Binder recognition of a putative TetR family transcriptional regulator

A tyrosine stands out from a helix of the target, a putative TetR family transcriptional regulator. Near it lie proline, leucine, glycine and threonine, with a histidine and several arginines farther out.

The target sequence is: MSVKQGSTRPNSPQVRNPEDRRQRIVEAAAELLTEGGGRLTHRLVAQRADVPLGSTTYYFATLDDLVEQALQHLAVQTDAELDEVAQALADSDGSPEAIAALMHEHLQDADRVRTETTLYAAGIERPELREISRRWFKGLVAVLSEFVDTETAQLMAVFADGVTLHASLHDEPIDRAAIERVTRLLLAGSYGTSPDSTVTETEKS

The starting design, a minibinder of 71 residues, is: SFPTPEEVKNFSDEELEELFEEYFKEKEKLGDGEEGLKFQYNFFKLLDQAFGQEENEEFKELLEFIKKQFQ

The two are predicted to dock like this:
Amino acid sequence: MSVKQGSTRPNSPQVRNPEDRRQRIVEAAAELLTEGGGRLTHRLVAQRADVPLGSTTYYFATLDDLVEQALQHLAVQTDAELDEVAQALADSDGSPEAIAALMHEHLQDADRVRTETTLYAAGIERPELREISRRWFKGLVAVLSEFVDTETAQLMAVFADGVTLHASLHDEPIDRAAIERVTRLLLAGSYGTSPDSTVTETEKS
Amino acid sequence: SFPTPEEVKNFSDEELEELFEEYFKEKEKLGDGEEGLKFQYNFFKLLDQAFGQEENEEFKELLEFIKKQFQ
């Protein structure tokens, strides 16, 4: 008899529902993709999802189809994260300090870092998956564009991608002060601004 | 024709993925009518026999679902 019998629901209808079973398979594949560790197989997915091998093959006869659905699942998760970023920025003063704090907090979440890098790696290797992989970047640019011009938003998003990749490869992400320093430069628009620039500050007034 | 359940039981991951690719290609040729559904059913019975999934209610439900589609 299991020690956890009182805390675990036995044989829930959700476990026997075909839609729930398909979703568990997609979620298991997504977890395996973000963990890395080699090729995805139907057997590995079935083991992770705790479903029969026949179930994985029934819903996803090809691994390419399963990988695409798992990546789509990961990309949808980034929509909720973009909503959180948009809300946090709206609740902030939009200062370099506030933006750096949000970015640094994002980098502390290993699951988010793995998801983003997994999506980018997929699009780099397989051109047909690029649109799924670009979802986070396009969304982040759109969110940041509510607060800064689009060119600055794009530069910020490229910088965010770079620090995320760095965080996936190192024991620690870059520190908050470094993020703030770059954010301040990008918001000022002048990490090497020429004296001959025609851009004026009067457009804001 | 399909390999035996005993052969499939001892397949490597690579051999299993090849089997699934062969299954998919043949299923596509046969289509979604009675012939394709019977082929699908027999394939999943093979997997059940090879991996001893008779005690798994989810897989038994899947097999019955497929069977009902062509009866």

All structures and binding outcomes described here are computed predictions, not measurements. Each round alters the current lead, initially the starting design, and is compared with it.

1. The variant with phenylalanine 43 to asparagine and leucine 62 to valine shows parity in predicted affinity. Binder position 43 only grazes target Thr57 in either form. The shorter Val62 leaves target Tyr58 for Pro13, and in the shifted pose binder Glu58 reaches target Ser55 and Tyr58, perhaps in compensation. Neither replacement is kept.

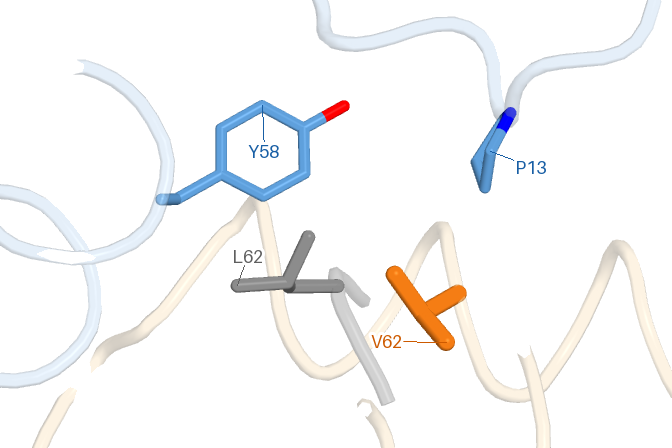
Leucine 62 to valine is shown near target Pro13 and Tyr58, with the old side chain gray, the new one orange and target residues blue. Here and below, any dashes link polar atoms that lie close in one sampled model; the text goes by what most predictions agree on, which may be fewer bonds.

2. The binder is altered by phenylalanine 44 to threonine and glutamate 61 to tyrosine, and its modelled grip loosens. Binder Phe44 covers target Gly54, Thr57 and Tyr58, whereas threonine scarcely reaches Gly54. Binder Tyr61 rests on target Arg16 but cannot form the glutamate's salt bridge. Either loss could be responsible, and the current lead stands.

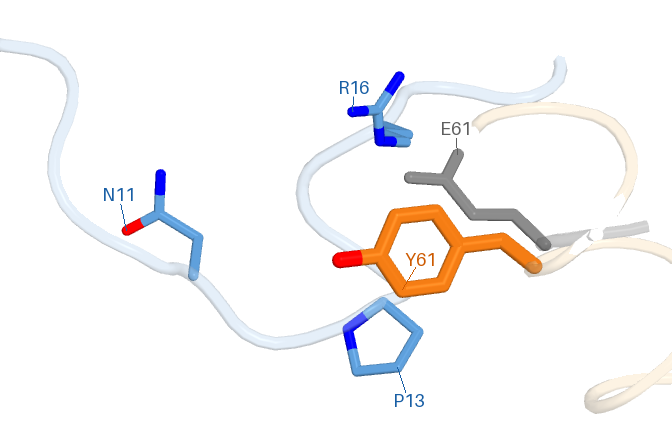
Glutamate 61 to tyrosine is shown with target Asn11, Pro13 and Arg16.

3. Glutamine 40 to glutamate with glutamate 57 to aspartate is predicted to give a worse binder. The newly charged Glu40 largely withdraws from target Tyr58, while binder Asp57, at a position previously without steady contact, only brushes target Pro10 and Pro52. The pose shifts and binder Asp13 loses its salt bridge to target Arg43, so part of the cost may arise far from the replacements.

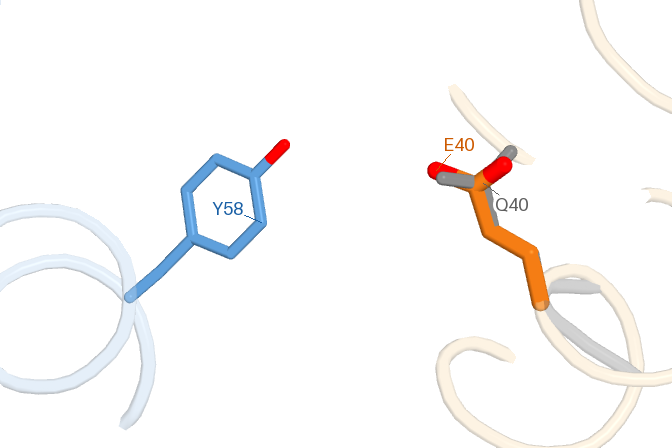
Glutamine 40 to glutamate is shown beside target Tyr58.

4. Binding after phenylalanine 20 to leucine and phenylalanine 24 to aspartate is computed to be about unchanged. Binder Leu20 gives up target Leu53 but still lies against His42 and Thr57, and binder Asp24 retains target Ala61 and Thr62. Neither position appears to require an aromatic ring. The current lead is retained.

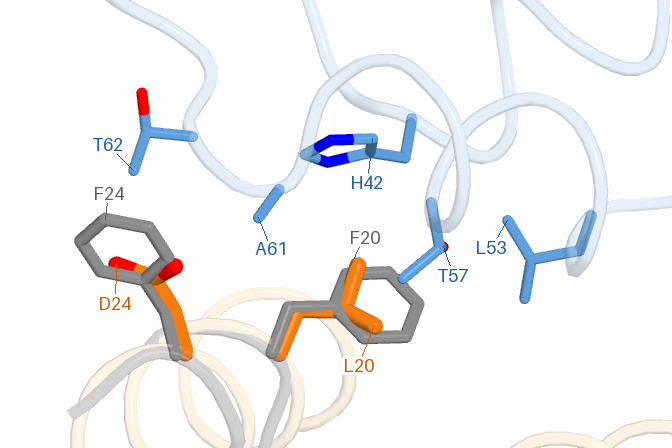
Phenylalanine 20 to leucine and phenylalanine 24 to aspartate are shown with target His42, Leu53, Thr57, Ala61 and Thr62.

5. The variant with phenylalanine 44 to arginine and glutamate 57 to tyrosine loses predicted affinity. Binder Arg44 keeps target Gly54 but lets go of Thr57 and Tyr58, and binder Tyr57 hardly meets target Arg21. As the pose moves, binder Phe59 leaves target Pro52 and Gly54. A flexible, charged chain probably covers this helical surface less well than a flat ring.

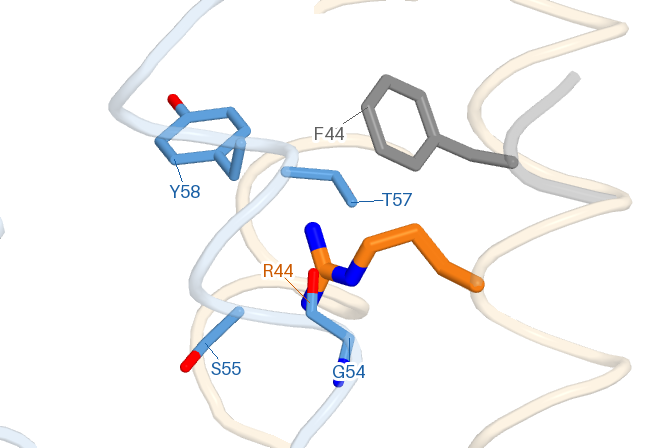
Phenylalanine 44 to arginine is shown against target Gly54, Ser55, Thr57 and Tyr58.

6. Altered by glutamate 58 to aspartate and leucine 62 to lysine, the binder is expected to grip more loosely. Binder Glu58 forms salt bridges with target Arg21 and Arg24; in a shifted pose, the shorter aspartate settles instead by target Pro18, Tyr58 and Tyr59. Binder Lys62 still lies on target Tyr58. The lost charge pairing is a plausible cause, though the lysine may contribute.

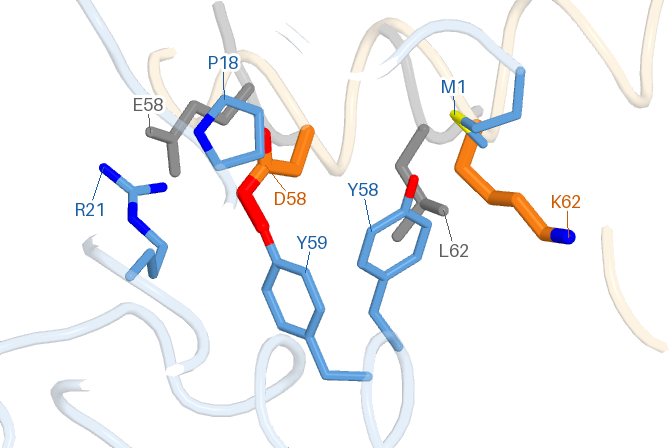
Glutamate 58 to aspartate and leucine 62 to lysine are shown with target Pro18, Arg21, Tyr58 and Tyr59.

7. Phenylalanine 20 to glutamate with isoleucine 66 to methionine yields a worse binder in the prediction. Binder Glu20 hydrogen-bonds to target His42 and Thr57 but forfeits the ring's packing against Leu53 and Thr57. Binder Met66 preserves the contact with target Tyr58. The new bonds may not repay the cost of stripping water from a carboxylate.

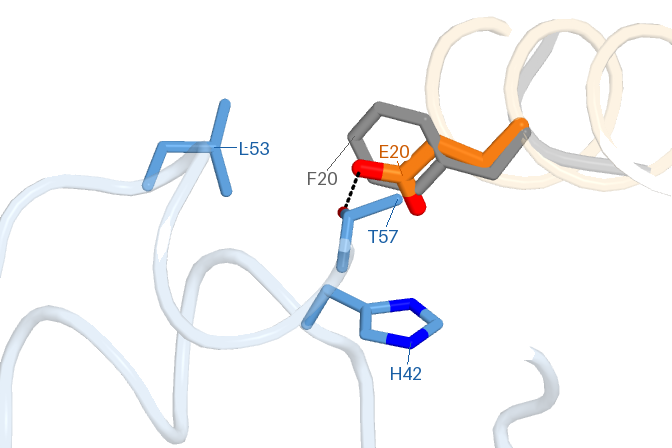
Phenylalanine 20 to glutamate is shown among target His42, Leu53 and Thr57.

8. Predicted binding after leucine 62 to phenylalanine and isoleucine 66 to phenylalanine is essentially unchanged. Both rings stay on target Tyr58, and binder Phe62 also reaches target Pro13 and Arg21. Losses elsewhere, including the backbone hydrogen bond from binder Phe11 to target Arg43, may cancel that benefit. The rings are not carried forward.

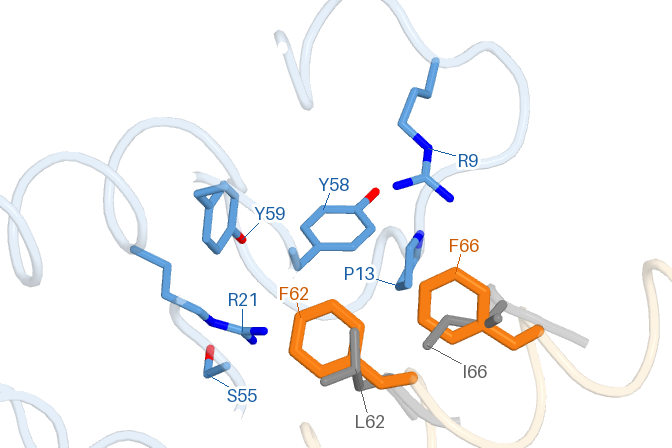
Leucine 62 to phenylalanine and isoleucine 66 to phenylalanine are shown near target Pro13, Arg21 and Tyr58.

9. The variant with phenylalanine 20 to glycine and phenylalanine 24 to valine shows a loss of predicted affinity. Lacking a side chain, binder Gly20 abandons target His42, Leu53 and Thr57, while binder Val24 keeps target Thr62 but not Ala61. The pose changes, and binder Glu17 loses its packing with target Thr41 and His42. Bulk at binder position 20 may help to seat this helix.

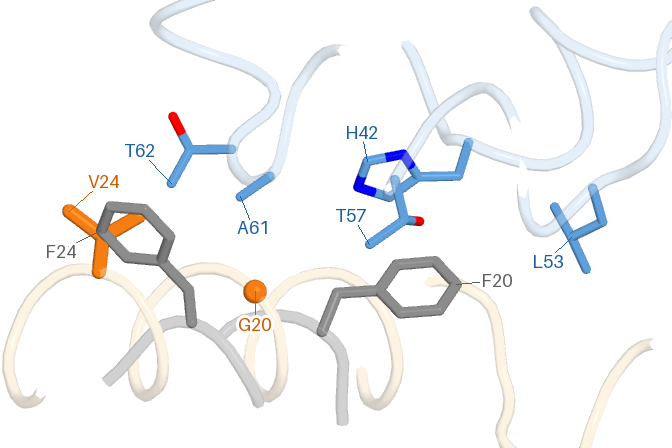
Phenylalanine 20 to glycine and phenylalanine 24 to valine are shown with target His42, Leu53, Thr57, Ala61 and Thr62.

10. The binder is altered by phenylalanine 44 to proline and asparagine 56 to aspartate, and its predicted grip loosens greatly. In the current lead, Phe44 lies over target Gly54, Thr57 and Tyr58, and binder Asn56 against target Pro52. The variant cannot be placed reliably, so no new contacts explain the result. Proline lacks a backbone amide hydrogen and may disrupt the binder's third helix, although the aspartate could also matter.

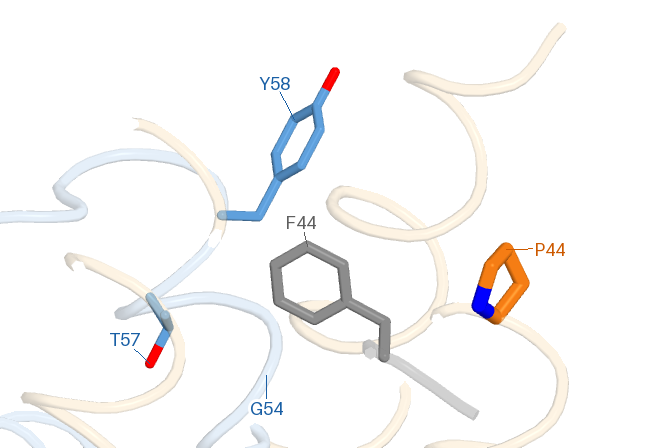
Phenylalanine 44 to proline is laid onto the earlier pose beside target Gly54, Thr57 and Tyr58.

11. Phenylalanine 20 to arginine with leucine 62 to methionine is expected to make a worse binder. Its Arg20 hydrogen-bonds to target His42 and the Ala61 backbone but leaves Leu53, and binder Glu17 loses its own hydrogen bonds to target His42. Binder Met62 remains on target Tyr58. The arginine seems to gain polar contacts at the expense of existing ones.

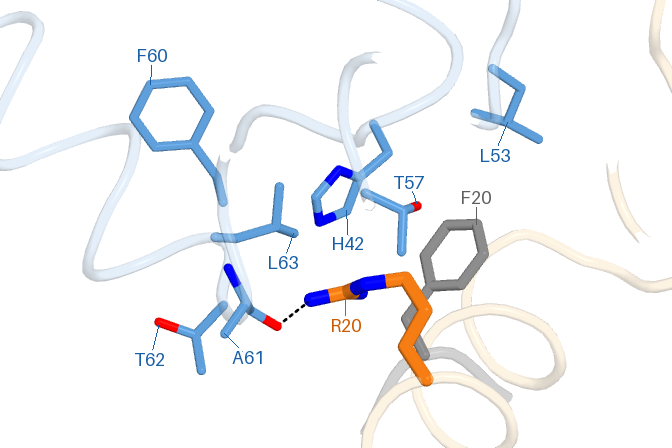
Phenylalanine 20 to arginine is shown with target His42, Leu53, Thr57 and Ala61.

12. Binding after phenylalanine 44 to tyrosine and leucine 62 to isoleucine is predicted to improve. Binder Tyr44 keeps the ring's contacts with target Gly54, Thr57 and Tyr58, and adds hydrogen bonds to the Thr57 side chain and the backbone of Thr57 and Tyr58. Binder Ile62 holds target Tyr58 and gains Ser55. Adding polar bonds without sacrificing packing probably helps, though neither replacement is tested alone. This variant becomes the current lead.

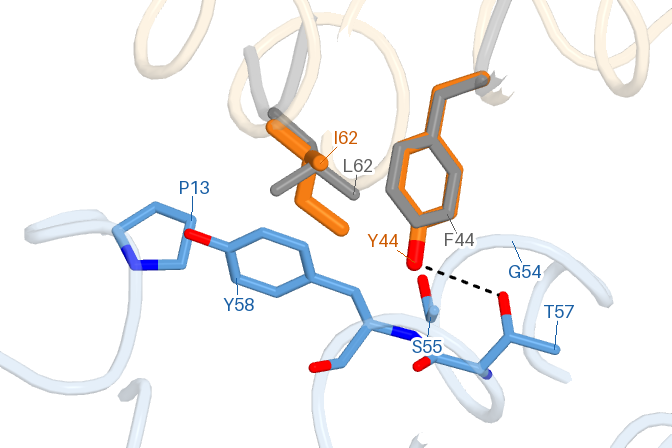
Phenylalanine 44 to tyrosine and leucine 62 to isoleucine are shown with target Gly54, Ser55, Thr57 and Tyr58.

13. The variant with phenylalanine 11 to methionine and glutamate 34 to lysine roughly matches the current lead in predicted affinity. Binder position 11 bonds to target Arg43 through its backbone, which methionine supplies equally well, and binder position 34 has no lasting contact with either charge. Neither replacement is adopted.

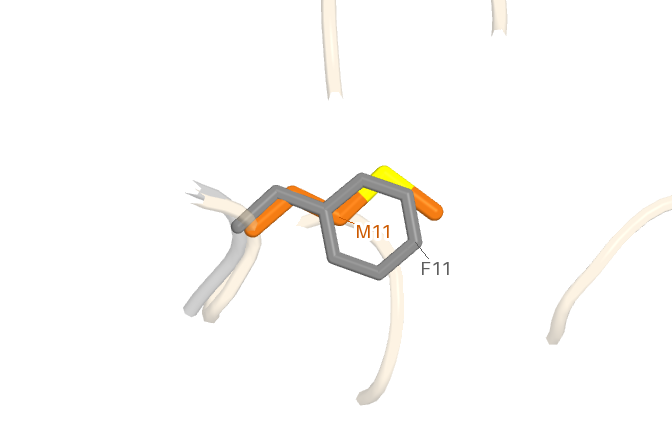
Phenylalanine 11 to methionine is shown with no target residue near enough to draw.

14. Altered by asparagine 56 to lysine and glutamate 61 to phenylalanine, the binder has a far looser modelled grip. In the current lead, Asn56 touches target Pro52, and binder Glu61 forms salt bridges with target Arg16 and Arg21. Neither new residue finds a steady partner. Removing an acid and adding a base probably suits this arginine-rich region poorly.

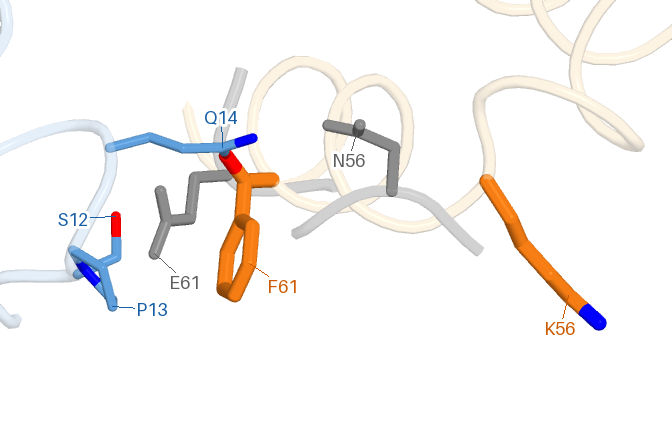
Asparagine 56 to lysine and glutamate 61 to phenylalanine are shown with target Ser12, Pro13 and Gln14.

15. Glutamate 58 to aspartate with phenylalanine 65 to glutamate is computed to give a worse binder. Its Asp58 still pairs with target Arg21 but loses the salt bridge to Arg24 and the hydrogen bond to Ser55. Binder position 65 only skims target Tyr58 before and after. As in round 6, the shorter acid appears to lack the necessary reach.

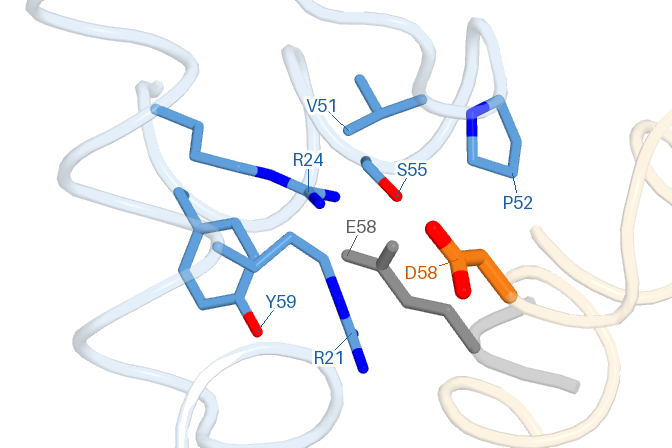
Glutamate 58 to aspartate is shown with target Arg21, Arg24, Pro52 and Ser55.

16. Predicted binding after serine 12 to glutamine and glutamine 53 to tyrosine is reduced. Binder position 12 stays at the margin of target Arg43, while binder Tyr53 keeps target Pro52 and adds a hydrogen bond to the Leu53 backbone. These local contacts do not explain the decline, although binder Tyr44 also loses its packing against target Thr57.

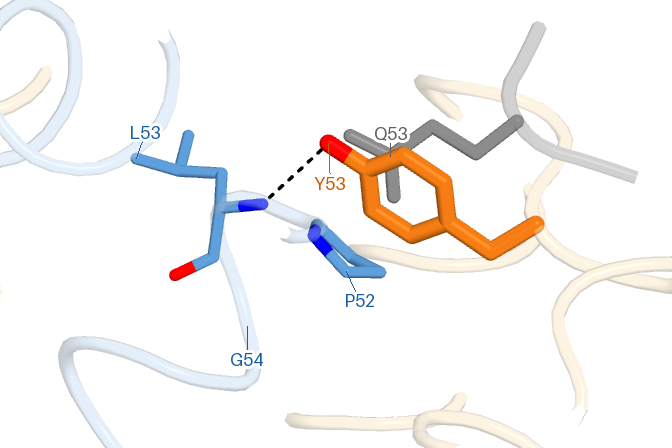
Glutamine 53 to tyrosine is shown beside target Pro52, Leu53 and Gly54.

17. The variant with phenylalanine 24 to arginine and phenylalanine 59 to methionine gains predicted affinity. Both keep their predecessors' partners: binder Arg24 lies on target Ala61 and Thr62, and binder Met59 on target Pro52 and Gly54. Binder Leu47 now meets target Gly54, and binder Glu58 packs against target Pro52 and Ser55, while binder Gln53 leaves that proline. The more flexible side chains may permit a closer fit, but neither can be credited alone. Both are carried forward.

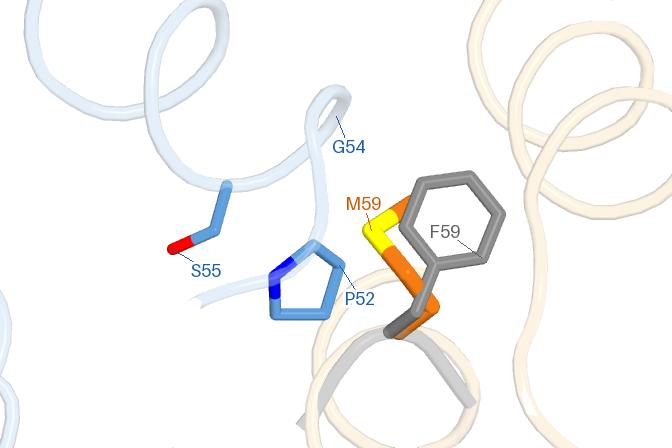
Phenylalanine 59 to methionine is shown with target Pro52, Gly54 and Ser55.

The best design overall comes from round 17 and is predicted to bind far better than the start. It carries phenylalanine 24 to arginine, phenylalanine 44 to tyrosine, phenylalanine 59 to methionine and leucine 62 to isoleucine.

Its sequence is: SFPTPEEVKNFSDEELEELFEEYRKEKEKLGDGEEGLKFQYNFYKLLDQAFGQEENEEMKEILEFIKKQFQ

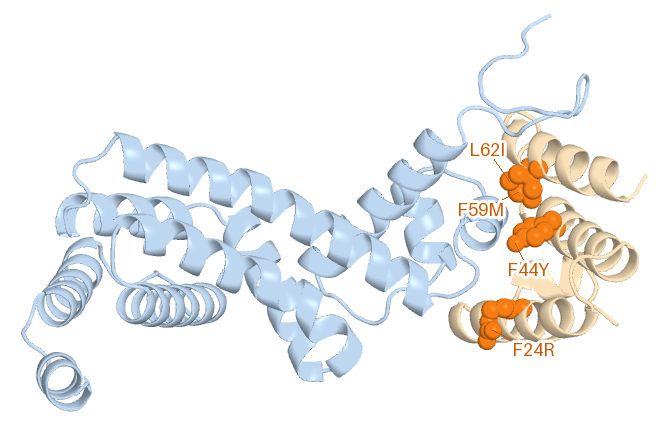
The final complex is shown with the target pale blue, the binder pale orange and the side chains that differ from the start as orange spheres.

Because the replacements come in pairs, what the target wants at any one position is an inference. The predictions favor a binder that closely covers the target from Pro52 to Tyr58. On the binder, this means an aromatic ring at 44, preferably a tyrosine that can bond to the target backbone, and a substantial nonpolar residue such as phenylalanine or leucine at 20. Methionine at 59 and isoleucines at 62 and 66 complete the favored packing. Binder position 24 accepts varied chemistry and is arginine in the best design.

Around this center, the predictions favor acids: binder Asp13 against target Arg43, binder Glu17 against target His42, and glutamates at binder positions 58 and 61 toward target Arg21 and nearby arginines. They disfavor designs with glycine or a charge at binder position 20, no ring at 44, a charge in place of Asn56, a shorter acid at 58 or an aromatic residue at 61. New hydrogen bonds appear most useful when the existing packing and salt bridges are preserved.